# Designing a minibinder against a DUF4864 domain-containing protein

The target is a DUF4864 domain-containing protein from Rhodobacterales.

Target sequence: MPATRPTRPARRRRDRLRPGLRLAAALALALAPAAPFPAAQAQEAGQGADLRAAIEGQLEAFLAGDVEAAWGFASPDIQGLFGSPENFGRMVRQGYPMVWAPAEWRFGELAPETTPGGPRLRQSVILRDASGALWIADYCMMPMEGGWRIDGVTLRKPESTGV

Starting minibinder sequence: EEEEVPPEVEEEIKNNPLLKELGLRVVGPIRQSKKVGDIYYFLAFLEDKDGNIFLARFRYDEKTKKLTFRRI

All structures and binding effects here are computed estimates, and none has been measured.

## Strand 1 and the target's helical surface

Let's talk about R31L. It is predicted to help binding by a large margin. In the starting design, Arg31 on the binder's first strand lies against the target's Asn87, Arg90 and Met91, placing two positive charges close together. Leu31 keeps Asn87 and Met91, leaves Arg90 and reaches Phe82. The gain probably comes from removing the repulsion and giving Phe82 and Met91 a nonpolar neighbor. This variant becomes the template, the design on which further substitutions are made.

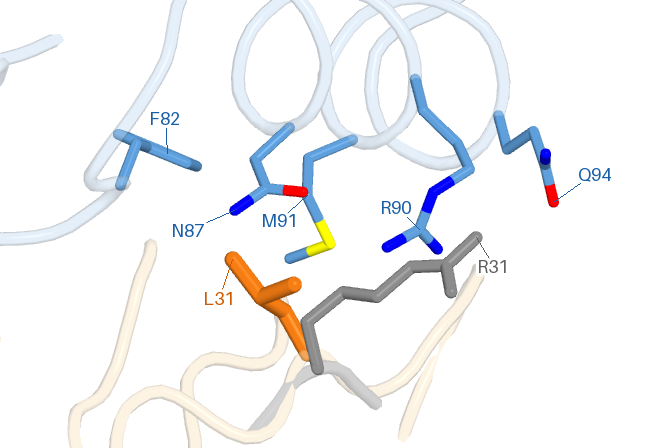
R31L among Phe82, Asn87, Arg90 and Met91, with the old side chain in gray, the new one in orange and target residues in blue. Here and below, any dashes link polar atoms that lie close in one sampled model; the text counts only contacts that most of the models share.

Following L31F, the modelled complex shows impaired binding. Phenylalanine touches the same target residues as leucine, while the binder's Ile53 loses its packing against target Leu155. The rigid ring may fit less well and disturb the interface farther along. The template keeps Leu31.

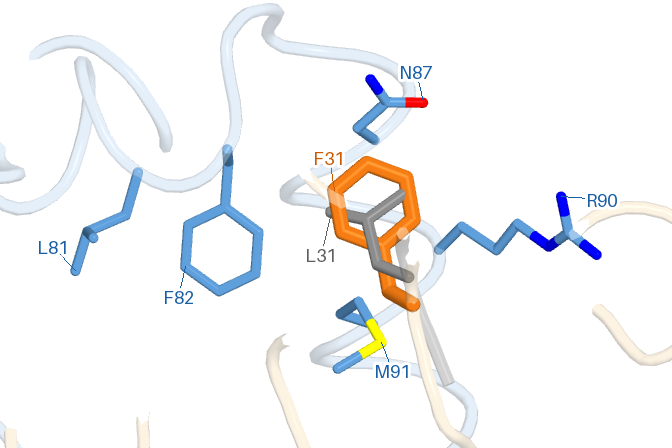
L31F with the target's Phe82, Asn87, Arg90 and Met91.

## Strands 2 and 3

With F45P in place, the binder is predicted to roughly match the template. Phe45, in strand 2, covers the target's Met91, Gly95 and Tyr96. Proline gives up Gly95, and the backbone of binder Ile53 loses its hydrogen bond to Tyr96. In exchange, the binder's Leu31 reaches Arg90, its Leu55 reaches Met91, and its Ser33 hydrogen-bonds to the backbone of Leu81. Proline usually suits strands poorly, but here gains and losses seem to cancel. Phe45 stays.

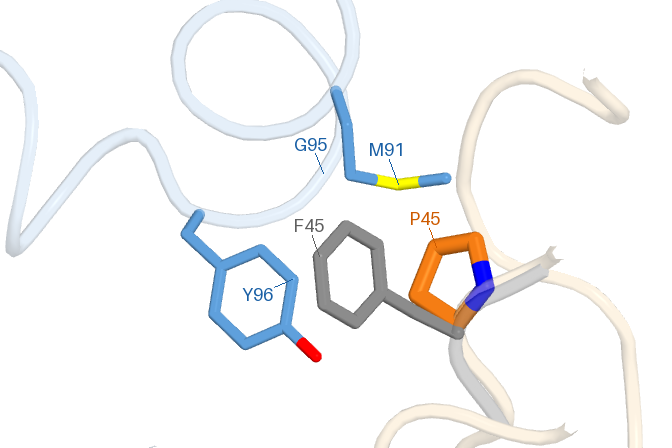
F45P with the target's Met91, Gly95 and Tyr96.

After L55Y, the predicted affinity is lower. Leu55, in strand 3, rests on the target's Phe82. Tyrosine leaves that partner for Ile78 and Tyr96, and binder Leu43 picks up Met91. These new contacts do not compensate, perhaps because the site is too tight for a large aromatic side chain. Leucine is retained.

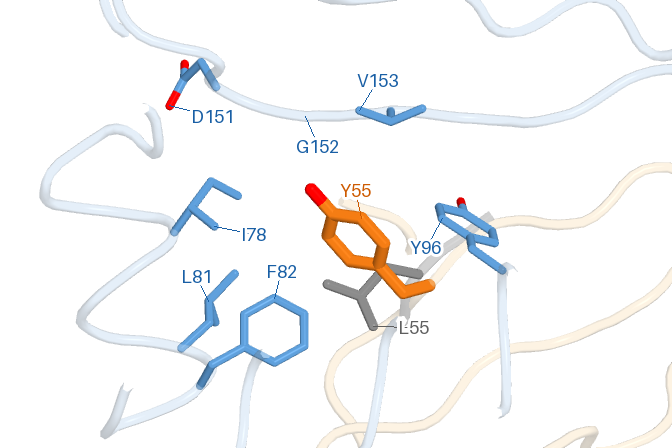
L55Y with the target's Ile78, Leu81, Phe82 and Tyr96.

A44L+I53V: predicted binding deteriorates sharply relative to the template. The variant cannot be placed on the target with any confidence, so there are no new contacts to read. In the template, Ala44 of strand 2 only grazes target Met91. Ile53 of strand 3 does much more: its side chain lies against the target's Tyr96, Trp135 and Leu155, while its backbone hydrogen-bonds to Tyr96 and to the backbone of Leu155. Crowding at position 44, lost packing at 53, or both could be responsible. Neither substitution is kept.

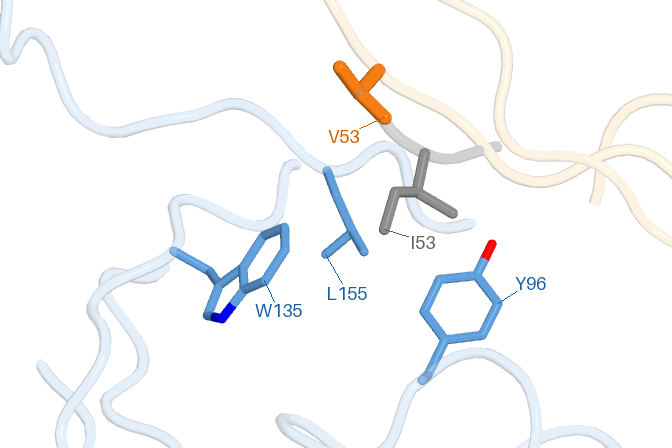
The I53V substitution with the target's Tyr96, Trp135 and Leu155.

I53V+F54L is worth a look, because it is predicted to impair binding. Val53 preserves the backbone hydrogen bonds and the packing on Tyr96, but this shorter side chain no longer reaches the target's Trp135 or Leu155. Position 54 only brushes Tyr96 and Thr154, whether it holds phenylalanine or leucine. Both variants containing Val53 fare worse, which suggests that isoleucine's extra carbon matters, although neither tests I53V alone. The template is unchanged.

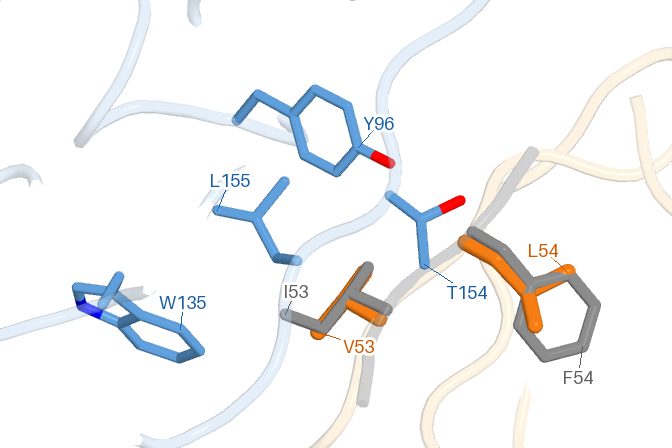
I53V+F54L with the target's Tyr96, Trp135, Thr154 and Leu155.

## The binder's loops and helix

Let's talk about P29A+F42L. The pair is predicted to help binding. Pro29, in the loop before strand 1, leans on the target's Met91 and Gln94. Ala29 exchanges that packing for a backbone hydrogen bond to Gln94. Unlike proline, alanine has a backbone NH and allows more backbone conformations, either of which could make the bond possible. Position 42, in strand 2, has no lasting contact with the target before or after, but it could act through the fold, so the credit belongs to the pair. Both substitutions enter the template.

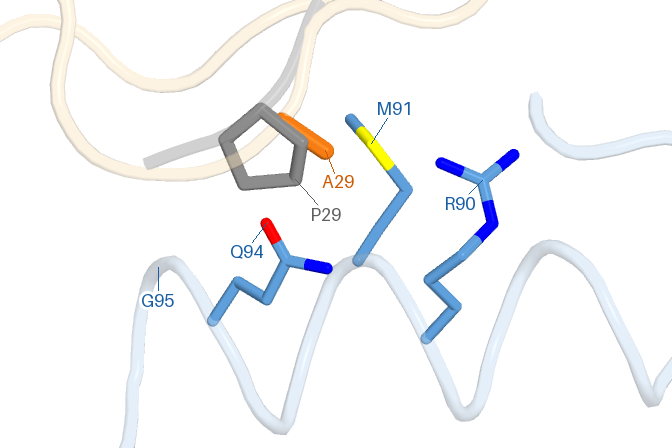
The P29A substitution with the target's Arg90, Met91, Gln94 and Gly95.

Following I13V, the complex shows essentially unchanged predicted binding. Position 13 lies in the binder's helix, where neither isoleucine nor valine engages the target, and trimming one carbon appears to be tolerated. Ile13 stays.

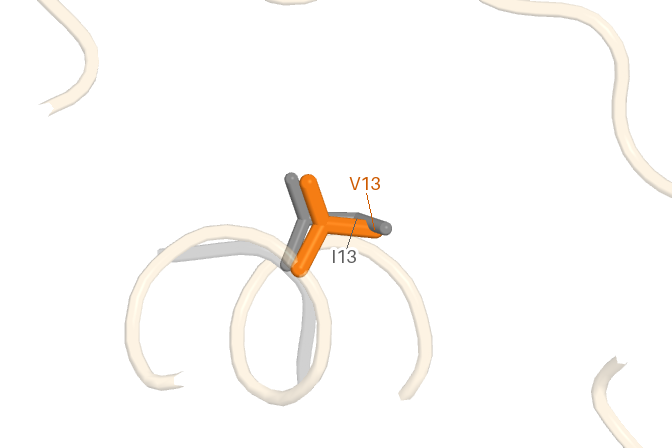
I13V, with no target residue near enough to be shown.

With E12D+K14R in place, the binder is expected to perform about as well as the template. Both helix substitutions conserve charge, and neither position makes a stable target contact. Elsewhere, Arg57 of the binder's strand 3 loses its packing on target Leu81, at no evident cost. The pair is not carried forward.

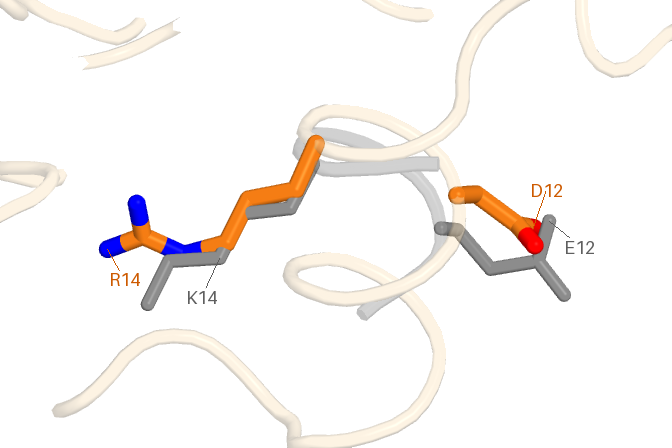
E12D+K14R, with no target residue within drawing range.

After E62A, the computed affinity is about the same. This loop position stays clear of the target with either side chain, so its negative charge seems to contribute little. The contact between Arg57 and Leu81 again disappears. Glu62 is retained.

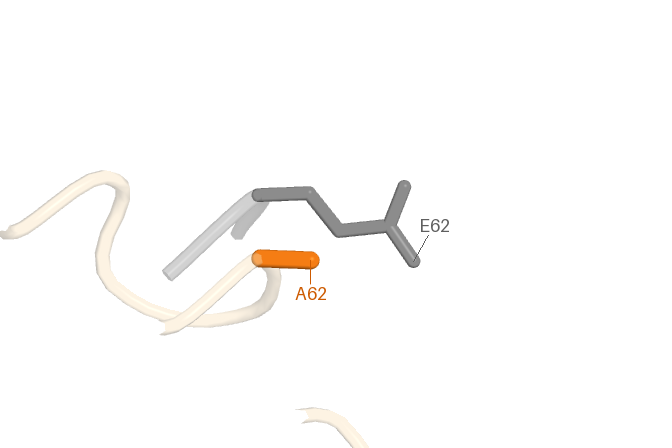
E62A, with no target residue nearby to display.

A29S: predicted binding holds steady. Serine keeps the backbone hydrogen bond to target Gln94 and adds another through its hydroxyl, while Arg57 lets go of Leu81. An extra hydrogen bond need not pay, since polar groups must give up bonds to water to form it. The template keeps Ala29.

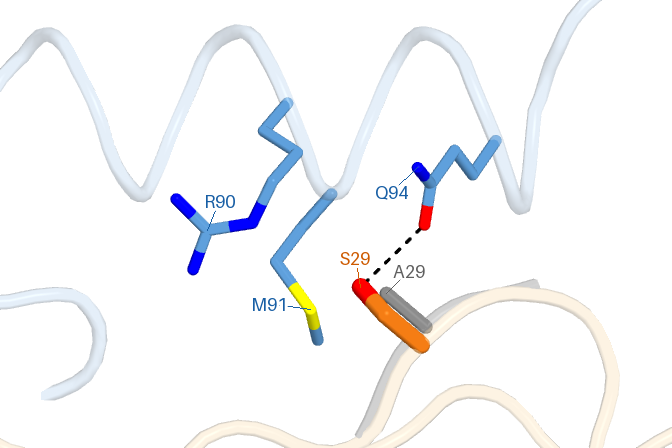
A29S with the target's Arg90, Met91 and Gln94.

## Around Phe82 and Gly95

G28S+L55W is worth a look, because it is predicted to impair binding severely. In the loop, Gly28 lightly touches the target's Gln94 and Gly95, and Ser28 adds only a glancing contact with Met91. Trp55 keeps Phe82, extends to Ile78 and Tyr96, and hydrogen-bonds to the backbone of Val153.

However, the whole binder shifts. Its Ile30 now meets Met91 and its Gln32 bonds to the backbone of Leu81, but Ala29 loses its bond to Gln94, and Leu31 comes away from Phe82 and Asn87. A bulky ring displacing the binder would agree with the L55Y result, although the loss of glycine's flexibility may also contribute. A residue can gain contacts while the interface as a whole suffers. Neither substitution is adopted.

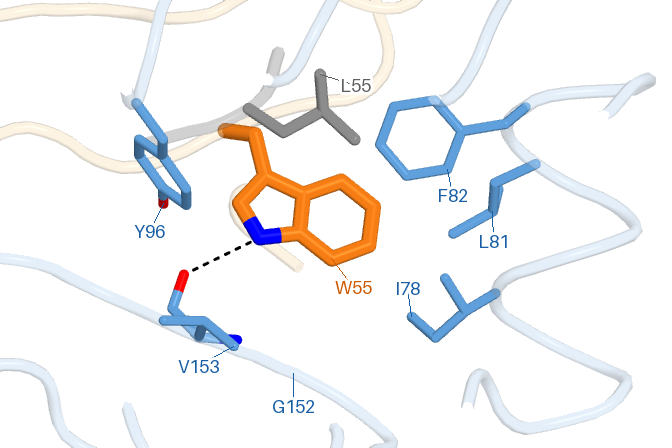
The L55W substitution with the target's Ile78, Phe82, Tyr96 and Val153.

Let's talk about L31F, now on the template carrying Ala29 and Leu42. It is again predicted to hurt binding. The ring touches the target's Phe82, Asn87 and Met91 just as leucine does. This time the contact lost is between Arg57 and Leu81, which neutral variants also lose, so the contacts do not explain the decline. A poorer fit of the ring remains plausible, and Leu31 stays.

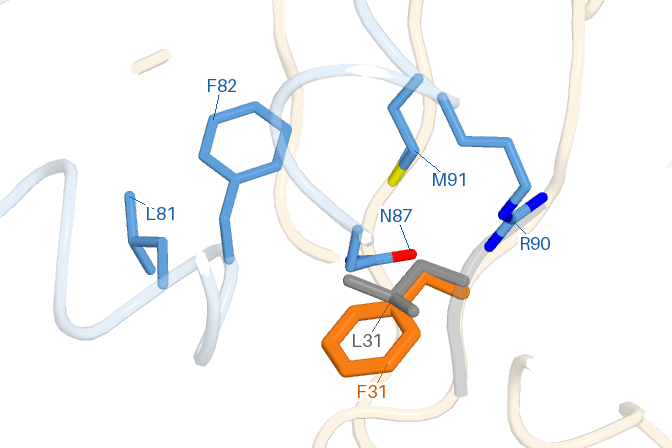
L31F with the target's Leu81, Phe82, Asn87 and Met91.

## The periphery and position 31

Following E8D, the modelled complex binds about as well as before. The substitution shortens an acidic side chain in the binder's helix that has no regular partner on the target. Arg57 loses Leu81 here too, and the template keeps Glu8.

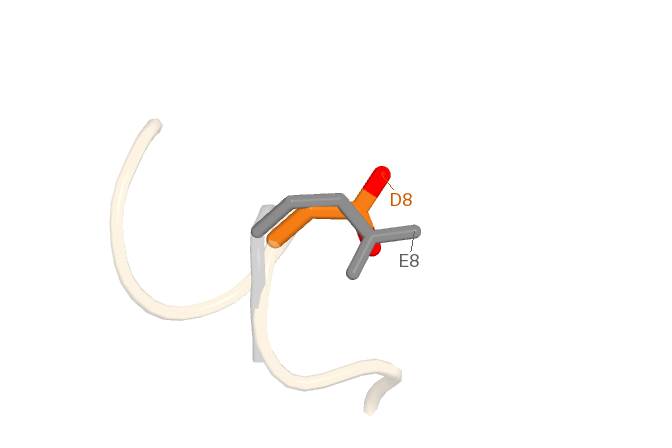
E8D, with no target residue close enough to appear.

With V27I+L31M in place, the binder is predicted to be on a par with the template. In the loop, isoleucine turns valine's faint contact with target Gly95 into real packing. Met31 keeps leucine's partners, Phe82, Asn87 and Met91, while Arg57 drops Leu81. A flexible nonpolar chain seems to suit position 31 better than a ring, though the two substitutions could be offsetting each other. Neither is carried forward.

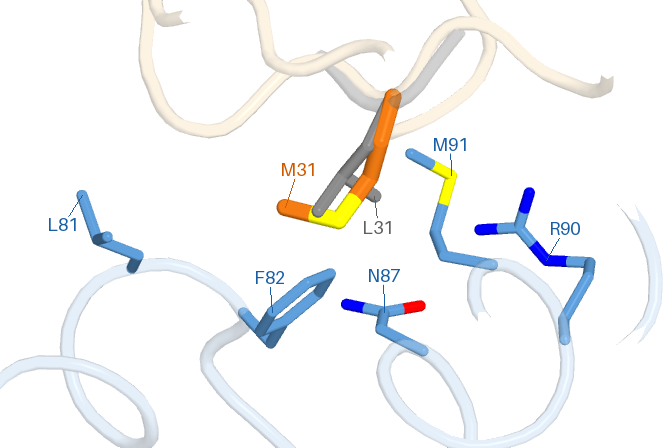
The L31M substitution with the target's Phe82, Asn87, Arg90 and Met91.

After T68S, the expected affinity is much the same. Neither threonine nor serine at this position in strand 4 holds a contact with the target. Arg57 once more parts from Leu81, a contact that looks marginal given how readily distant substitutions remove it. Thr68 stays.

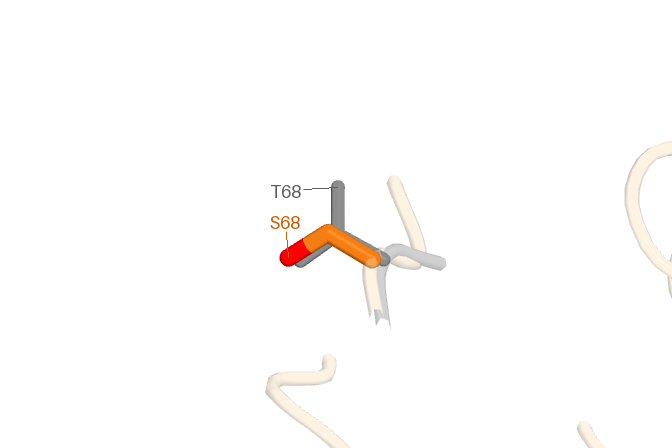
T68S, with no target residue near enough to be drawn.

## What the target wants

The best design is the template carrying P29A+R31L+F42L. It is predicted to bind far better than the starting design, and its interface is modelled with confidence.

Final sequence: EEEEVPPEVEEEIKNNPLLKELGLRVVGAILQSKKVGDIYYLLAFLEDKDGNIFLARFRYDEKTKKLTFRRI

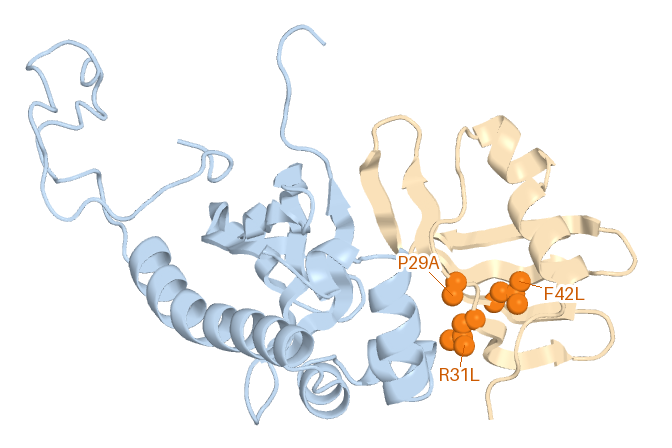
The whole final complex, with the target in pale blue, the binder in pale orange and the side chains that differ from the start as orange spheres.

The predictions favor a largely nonpolar binder face over the target's Leu81, Phe82, Met91 and Tyr96. The binder's Leu31, Leu43 and Leu55 gather around Phe82, and Phe45 covers Met91, Gly95 and Tyr96, although proline is tolerated there. Position 31 does best with a medium-sized aliphatic side chain: leucine, or possibly methionine. Ile53 appears to anchor the other side, pairing its backbone with the target strand at Leu155 and reaching Trp135 with its side chain.

At the rim, alanine or serine at position 29 allows a backbone hydrogen bond to Gln94. The binder's Glu2 and Arg71 hydrogen-bond to Asn87 and Thr154 respectively, while Asn52 lies against Arg156 and Ile72 against Leu81, but no variant tests these positions. The substitutions tried in the helix and at positions 62 and 68 make little predicted difference.

The predictions argue against a positive charge at position 31, beside the target's Arg90, and against aromatic rings at 31 or 55. Less certainly, because these substitutions come only in pairs, they also disfavor shortening Ile53 or enlarging Ala44.